Interviewer: What is the target, and where does the binder sit?

Designer: It is a transmembrane protein 256 homolog from a flowering plant. The binder, an antibody Fv, sits on several helical stretches and their neighbouring loops. Every structure and binding outcome here is a computed prediction rather than a measurement.

Interviewer: The target sequence is: MDPRLWHKVAALSALGLGSYGAHGFKPKNPSYKEVWHTASLYHLVHTAALLAAPITSRPNIFGGLLTTGIVTFSGTCYAVAYLEDRTYSRLAPIGGFAFIGAWASLLF

The starting antibody is: VH: QVQLQESGPGLVKPSQTLSLTCSFSGFSISTIFLDIGWIRQPSGKGLEWLAHIDYLGALLYNPSLKSRLTISKDTSKNQVSLKITSVTAADTAVYFCARDGLFGIPLADWGQGTLVTVSS VL: DIQMTQSTSSLSASVGDRVTITCRASQDIGNELSWYQQKPGKAVKLLIYYADTLQSGVPSRFSGSGSGTDYTLTISSLQQEDFATYFCLQHGPNSNTFGQGTKLEIK

Structure prediction before any mutation:
Amino acid sequence: MDPRLWHKVAALSALGLGSYGAHGFKPKNPSYKEVWHTASLYHLVHTAALLAAPITSRPNIFGGLLTTGIVTFSGTCYAVAYLEDRTYSRLAPIGGFAFIGAWASLLF
Amino acid sequence: QVQLQESGPGLVKPSQTLSLTCSFSGFSISTIFLDIGWIRQPSGKGLEWLAHIDYLGALLYNPSLKSRLTISKDTSKNQVSLKITSVTAADTAVYFCARDGLFGIPLADWGQGTLVTVSS
Amino acid sequence: DIQMTQSTSSLSASVGDRVTITCRASQDIGNELSWYQQKPGKAVKLLIYYADTLQSGVPSRFSGSGSGTDYTLTISSLQQEDFATYFCLQHGPNSNTFGQGTKLEIK
């Protein structure tokens, strides 16, 4: 529950999962490497953005929507890629909209 | 409204590779999450699903045809392509592309189809 | 490897009739079934998805029902424009399978 620990865990997990995707992830269907890459890219980018949340006009909204996006979008995509099963891929757009909402909140 | 249009060679000789392109135009919020499927219909026969590419890049193929199919996407051109290798007369059909609706509504919008004939 | 069977390949009916088209799956498909209408010279049109949900813009005379392995498309009062071929689709997360189609003809 330490906010500083959460940011460290998010950053280290993004780096670790990205490295695993590049070097260790060997899916039976090779196209799932692209799914993992997308998950990792959005995870890392939005983790970096999450560090800036305290200096935004609405830190709880911006940080909350970014966190929701990371968990829902990147988490779903990692799971879909690892399992090679698109059952939960419907959830990814929810996370994508959470990201859009986070960035849009900076306009108000 | 997203508009879909198939294009193909019309005529292909046996043993060659059939190449098809699905072009999409227009814009809606659903084009961010664009999934494209390919379906074919031989004359007087039913629909057969061939392949699917989702917006994340996952590729899915009809298992009975998988060894002959390649689906790919060119986002810079708003195009999805399908290739079928080693074609025979059995591959003569109308070929459709279709997209899923938002949140996984299956094959919600279809193109008009393009006829491909495999003949000597 | 799911098989979809539409046992009736052709069906004749008159305007105003109630028409039922059936589709059977080789295994439980968890309501992952959709219905499509095909007319000559027109794009294929989605009617029903998730077994019973009506697509936007589709007339309310169309309805879907069923569960498990047995699914039904119903047209409550057939209109002239409903003369078409109807396909069911099992839409799974990892593959798709069409039924053979049922051609609806006017008597």

How do we tell the chains apart?

Designer: H: marks the heavy chain and L: the light; target residues have no prefix. Numbering is sequential along each chain and follows no antibody scheme. At the start, the heavy loops cover a hydrophobic patch around Pro93 and Phe97 and reach Tyr32 and Val35. Both chains meet Arg86, and the light chain also meets Asp85 and Arg90.

Interviewer: The first round changes H: glycine 57 to asparagine. Does this variant hold the target more tightly?

Designer: Seemingly yes, by the prediction, and it becomes the working design. In CDR-H2, glycine only grazes Ser31, whereas asparagine rests against Glu34 and hydrogen bonds to it. An amide suits that carboxylate, which may outweigh H:Ile29 and H:Leu102 slipping off Phe97.

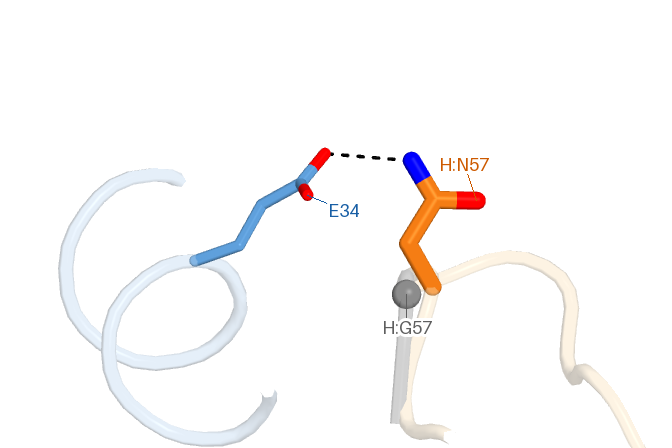
H: glycine 57 to asparagine beside Glu34, with the old residue gray, the new one orange and the target's residues blue. Each close-up shows one of several predicted models, with close polar atoms joined by dashes; some don't hold up in repeat predictions, and the text doesn't count them.

Interviewer: Would you expect L: tyrosine 50 to lysine, with L: proline 93 to glutamate, to loosen the hold?

Designer: Yes, the predicted hold loosens, so both are dropped. In CDR-L2, tyrosine hydrogen bonds to Arg90; lysine puts a positive charge beside it. In CDR-L3, proline lies against Arg86 and Thr87, with a backbone hydrogen bond to Arg86; glutamate sits by the negative Asp85. Either repulsion could be responsible.

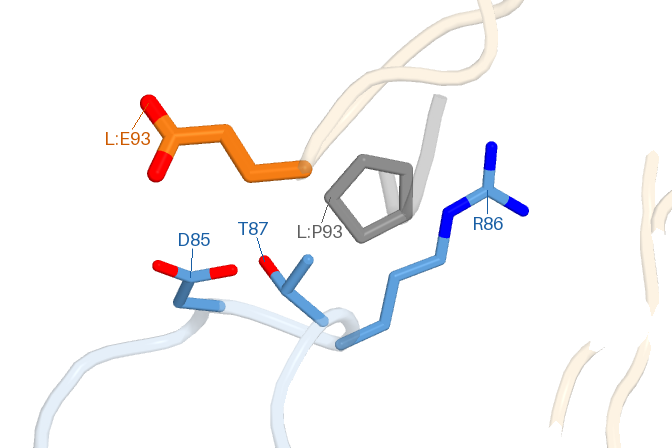
L: proline 93 to glutamate, with Asp85, Arg86 and Thr87.

Interviewer: Is H: glycine 104 to leucine, with L: proline 93 to tyrosine, affinity-maturing?

Designer: No, predicted affinity erodes sharply, and neither stays. Leucine in CDR-H3 leans on Arg90, which glycine hardly reaches. But tyrosine only brushes Arg86 and Thr87, losing proline's backbone bond. Either larger side chain may fit poorly.

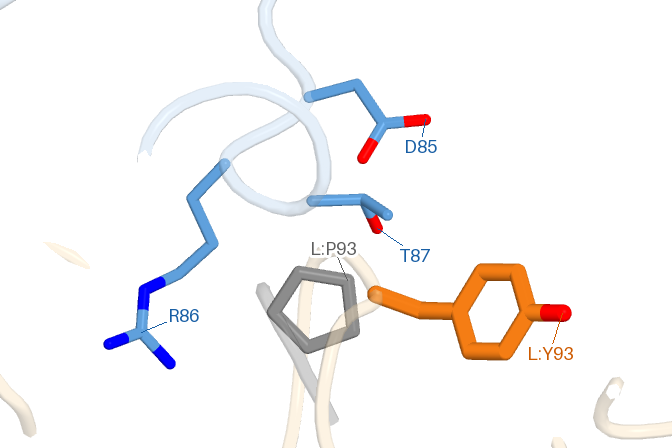
L: proline 93 to tyrosine, near Asp85, Arg86 and Thr87.

Interviewer: Does L: tyrosine 50 to phenylalanine, with L: proline 93 to asparagine, tighten the grip?

Designer: Seemingly not; the modelled grip loosens, and we keep the working design. Phenylalanine still lies against Arg90 but cannot hydrogen bond to it. Asparagine trades proline's contacts for a hydrogen bond to Asp85, while neighbouring L:Asn94 loses its bonds to Asp85 and Arg86. That looks like a poor exchange.

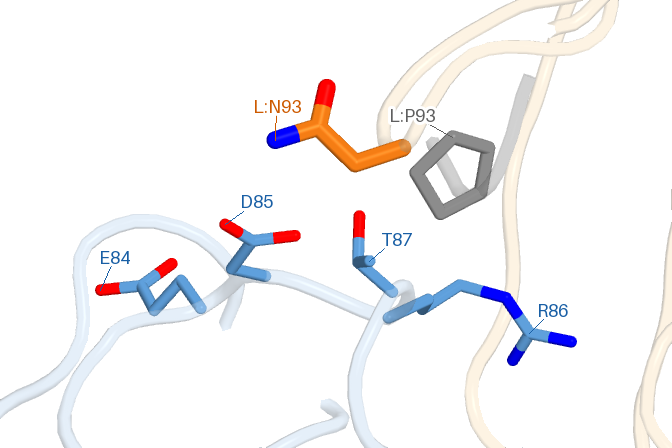
L: proline 93 to asparagine, with target residues Glu84 through Thr87.

Interviewer: Would you expect H: tyrosine 55 to asparagine to loosen the hold?

Designer: Yes, it is computed to loosen, so tyrosine stays. This CDR-H2 ring rests on the target's Pro93, while asparagine makes no lasting contact. It is probably too short to reach.

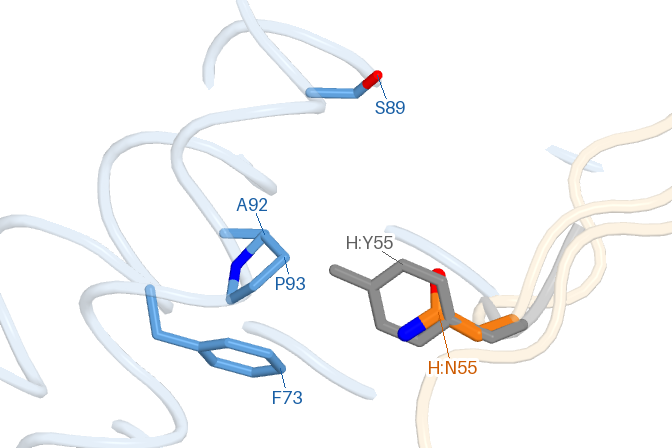
H: tyrosine 55 to asparagine, with the target's Phe73, Ser89, Ala92 and Pro93.

Interviewer: Would H: phenylalanine 33 to tyrosine, with L: proline 93 to leucine, mature affinity?

Designer: No, predicted affinity falls steeply, and both are discarded. In CDR-H1, either ring covers the target's Pro93 and Phe97. Leucine shifts from proline's place on Arg86 and Thr87 to Asp85, and L:Asn94 again loses its hydrogen bonds. The disturbed light loop is a plausible cause, though a hydroxyl on a greasy patch could also cost something.

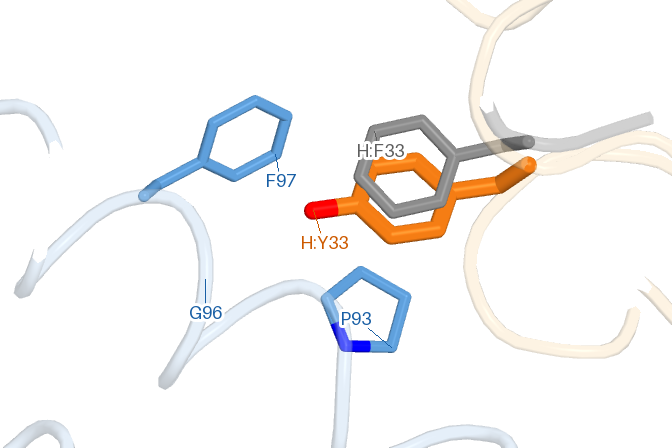
H: phenylalanine 33 to tyrosine, with the target's Pro93, Gly96 and Phe97.

Interviewer: Does L: asparagine 31 to aspartate, with L: histidine 91 to arginine, give a tighter hold?

Designer: Seemingly yes; the modelled hold tightens, and both enter the working design. Position 31, in CDR-L1, makes no stable contact either way. In CDR-L3, arginine lies against Arg86, where histidine had no steady partner, despite the like charges of Arg86 and Arg90. L:Glu32 gains a salt bridge to Arg90, and H:Ile29 and H:Leu102 return to Phe97, while H:Asp54 and L:Pro93 lose bonds to Arg86. The new packing may outweigh the repulsion, but neither change can claim the credit alone.

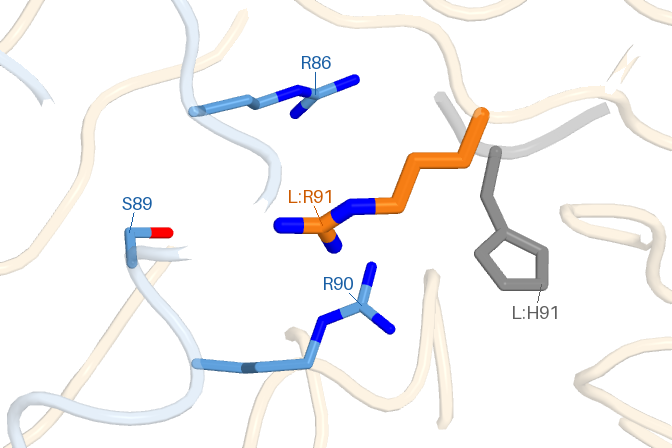
L: histidine 91 to arginine, with Arg86, Ser89 and Arg90.

Interviewer: Would you expect H: tyrosine 55 to arginine, with L: proline 93 to isoleucine, to weaken the hold?

Designer: No, the predicted hold is about unchanged, and neither is adopted. Tyrosine now only skims the target, and arginine reaches Ser89. Isoleucine does much as proline now does, touching Asp85 and bonding to Arg86 through its backbone. Preserving that bond may be why the pair is tolerated.

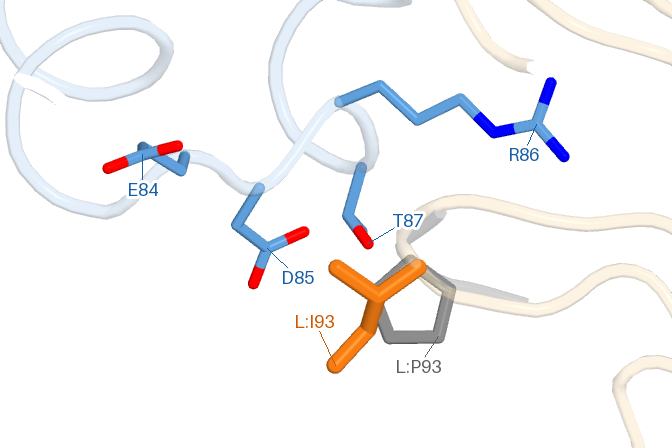
L: proline 93 to isoleucine, alongside Glu84, Asp85, Arg86 and Thr87.

Interviewer: Is H: leucine 56 to phenylalanine, with H: leucine 59 to lysine, affinity-maturing?

Designer: No, computed affinity erodes badly, so both CDR-H2 leucines stay. Phenylalanine keeps leucine's contacts with Val35 and Cys77 and adds Thr38, Phe73 and Ala92. Lysine keeps the backbone bonds to Asn29 and Ser31 but loses the packing on Ser31. These contacts don't explain so large a drop.

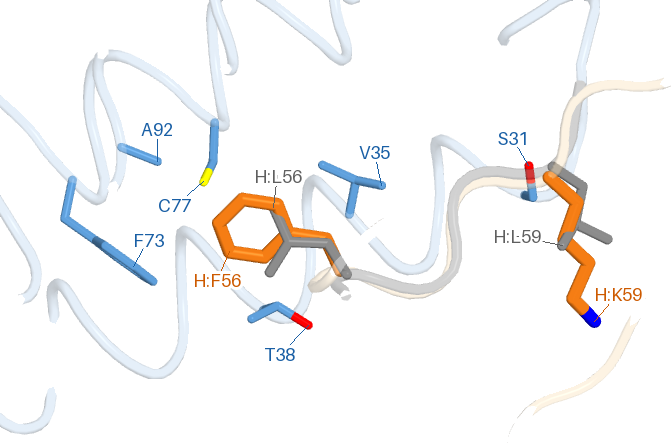
H: leucine 56 to phenylalanine and H: leucine 59 to lysine, with Ser31, Val35, Thr38, Phe73, Cys77 and Ala92.

Interviewer: Does H: phenylalanine 103 to histidine, with L: arginine 91 to proline, grip more tightly?

Designer: Seemingly not; the predicted grip slackens, and both are set aside. Phenylalanine in CDR-H3 sits on the target's Pro93, and the more polar histidine loses that contact. Proline gives up arginine's packing on Arg86, and L:Gly92 loses its backbone bond there. H:Asp35 and H:Asp54 form salt bridges to Arg86, apparently without making up the loss.

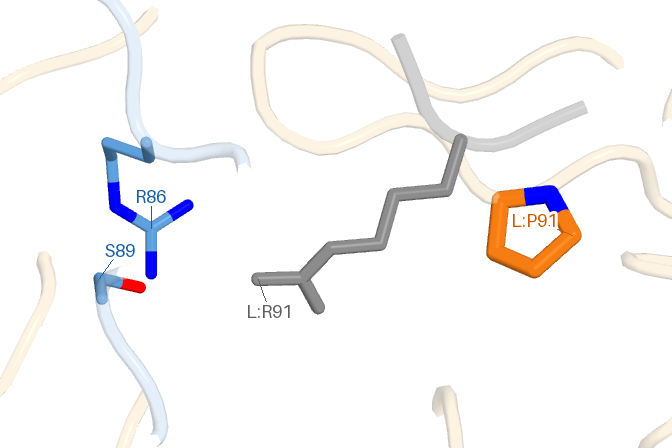
L: arginine 91 to proline, near Arg86 and Ser89.

Interviewer: Would you expect H: alanine 58 to leucine, with H: glycine 104 to serine, to loosen the hold?

Designer: No, the modelled hold tightens, and both join the working design. In CDR-H2, leucine keeps alanine's contact with Tyr32, offering the ring more hydrophobic surface. Serine settles against Arg90, which glycine scarcely touches. Hydrogen bonds also form from L:Tyr50 to Arg90 and from L:Asn94 to Tyr32. Either change, or both, could drive the gain.

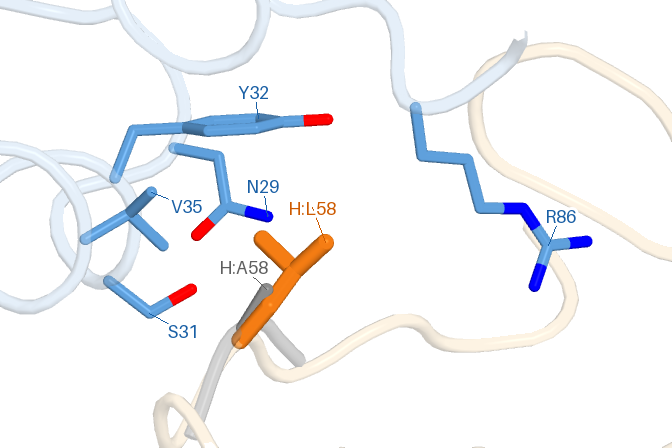
H: alanine 58 to leucine, with Asn29, Ser31, Tyr32, Val35 and Arg86.

Interviewer: Would L: arginine 91 to lysine count as affinity-maturing?

Designer: No, predicted affinity stays roughly flat, so arginine remains. By now it hydrogen bonds to Ser89 and the backbone of Arg86 and Thr87. Lysine loses those bonds but still lies along Arg86, suggesting that a long side chain packed there matters more.

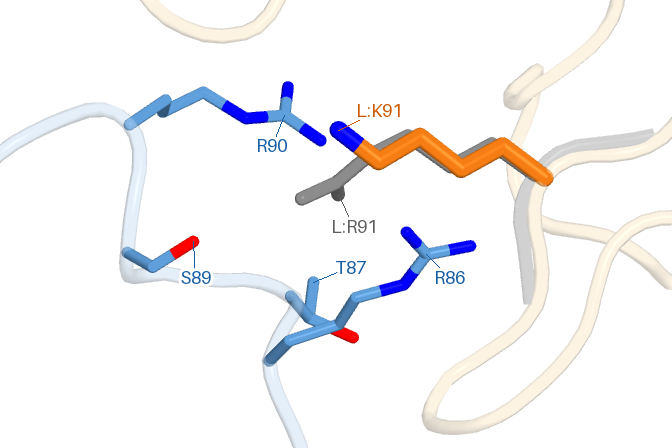
L: arginine 91 to lysine, with Arg86, Thr87, Ser89 and Arg90.

Interviewer: Does H: leucine 60 to glycine hold the target more tightly?

Designer: Seemingly not; the computed grip loosens, and leucine stays. This CDR-H2 side chain presses against Arg86, and glycine has nothing to offer in its place. H:His52 moves onto Arg86 but apparently cannot compensate. Arginine's carbon stem seems to benefit from hydrophobic cover.

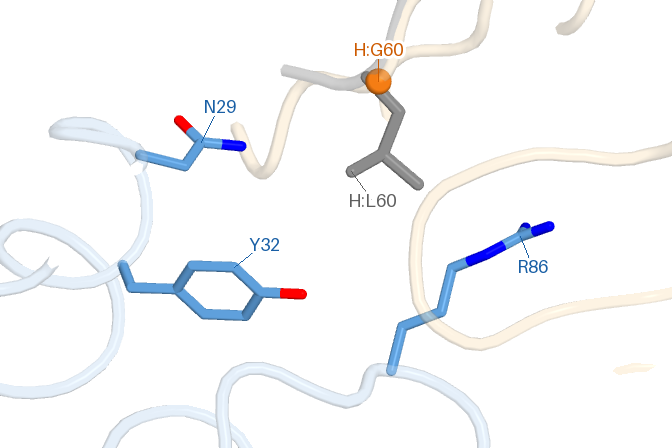
H: leucine 60 to glycine, with Asn29, Tyr32 and Arg86.

Interviewer: Would you expect H: leucine 56 to isoleucine, with L: arginine 91 to alanine, to loosen the hold?

Designer: Yes, it loosens in the prediction, and neither is kept. Isoleucine stays on Val35 and exchanges Thr38 for Cys77. Alanine barely reaches Arg86 and loses arginine's hydrogen bonds. That fits a need for length at L:91, though isoleucine's different branching may contribute.

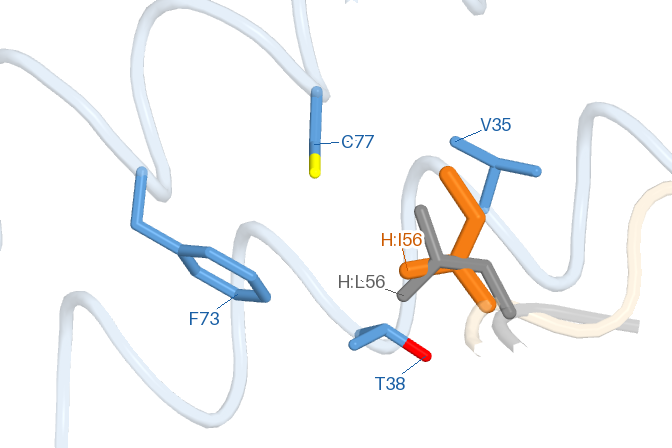
H: leucine 56 to isoleucine, with Val35, Thr38, Phe73 and Cys77.

Interviewer: Is H: asparagine 57 to serine, with L: glycine 92 to arginine, affinity-maturing?

Designer: No, predicted affinity drops heavily, and both are rejected. Asparagine by now only grazes Ser31 and Glu34, and serine just Ser31. In CDR-L3, arginine loses glycine's backbone bond to Arg86, and L:Pro93 and L:Ser95 lose theirs too. L:Tyr50 also loses its bond to Arg90. Perhaps the loop needs glycine's small size or flexibility, though the change is not isolated.

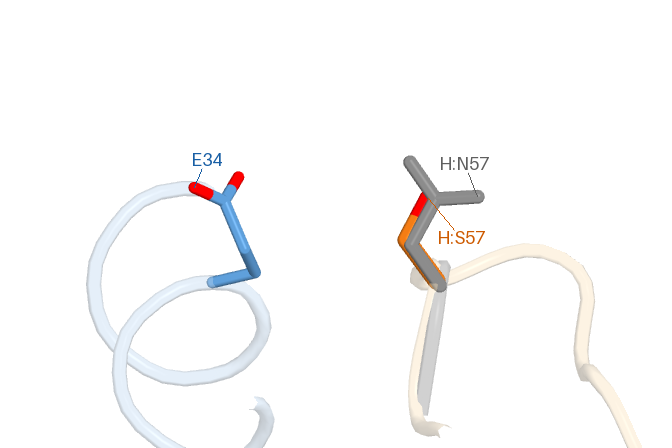
H: asparagine 57 to serine, near Glu34.

Interviewer: Does L: tyrosine 50 to phenylalanine, on its own, tighten the grip?

Designer: Seemingly not; the modelled grip stays similar, and tyrosine is retained. The hydrogen bond to Arg90 goes but the ring's packing remains, so the hydroxyl looks dispensable. That hints that L: proline 93 to asparagine caused the earlier pair's loss, although the working design has since changed.

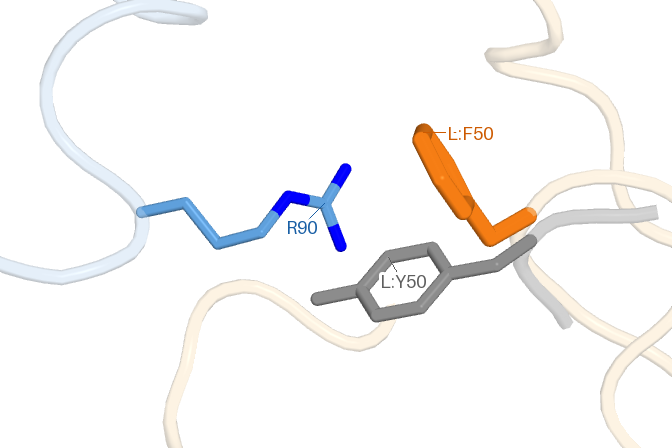
L: tyrosine 50 to phenylalanine, beside Arg90.

Interviewer: Would you expect H: leucine 58 to threonine, with H: leucine 60 to arginine, to loosen the hold?

Designer: Yes, the predicted hold is far looser, and both are dropped. The leucines rest on Tyr32 and Arg86, but the variant cannot be placed reliably, so its contacts are unknown. Lost hydrophobic cover and another positive charge near Arg86 are only possible explanations.

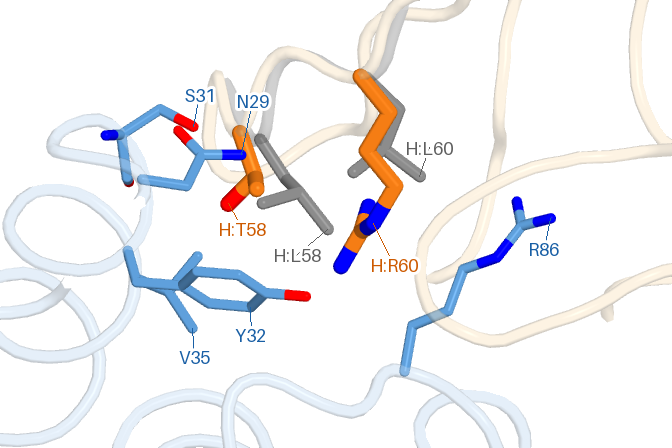
H: leucine 58 to threonine and H: leucine 60 to arginine, overlaid on the working design's pose, with Asn29, Ser31, Tyr32, Val35 and Arg86.

Interviewer: Which design comes out best overall?

Designer: The one carrying H:Asn57, H:Leu58, H:Ser104, L:Asp31 and L:Arg91. It is predicted to bind far better than the start, with a confidently modelled interface.

Its sequence is: VH: QVQLQESGPGLVKPSQTLSLTCSFSGFSISTIFLDIGWIRQPSGKGLEWLAHIDYLNLLLYNPSLKSRLTISKDTSKNQVSLKITSVTAADTAVYFCARDGLFSIPLADWGQGTLVTVSS VL: DIQMTQSTSSLSASVGDRVTITCRASQDIGDELSWYQQKPGKAVKLLIYYADTLQSGVPSRFSGSGSGTDYTLTISSLQQEDFATYFCLQRGPNSNTFGQGTKLEIK

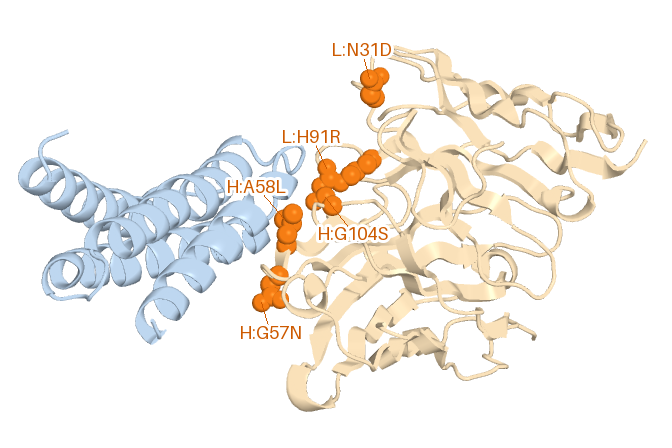
The whole final complex, with the target pale blue, the binder pale orange and side chains that differ from the start as orange spheres.

Interviewer: What does this target want from a binder?

Designer: The predictions favor surrounding Arg86, with leucine at H:60, a long arginine or lysine at L:91, and backbone hydrogen bonds from a CDR-L3 that keeps L:Gly92 and L:Pro93. Isoleucine at L:93 seems tolerable. At Arg90 they favor an aromatic ring at L:50, the acidic L:Glu32 and a small serine at H:104.

The target's Pro93, Ile94 and Phe97 suit hydrophobic cover from H:Ile29, H:Phe33, H:Leu102 and H:Phe103. Leucines at H:56, H:58 and H:59 suit Val35, Tyr32 and Ser31, and asparagine beats glycine at H:57.

They disfavor shortening H:Tyr55, H:Leu60 or L:Arg91, adding bulk at L:92, and placing lysine at L:50 or glutamate at L:93, though many of these warnings come from paired changes. Like charges need judging case by case, as L:Arg91 shows, and extra contacts alone do not ensure tighter predicted binding.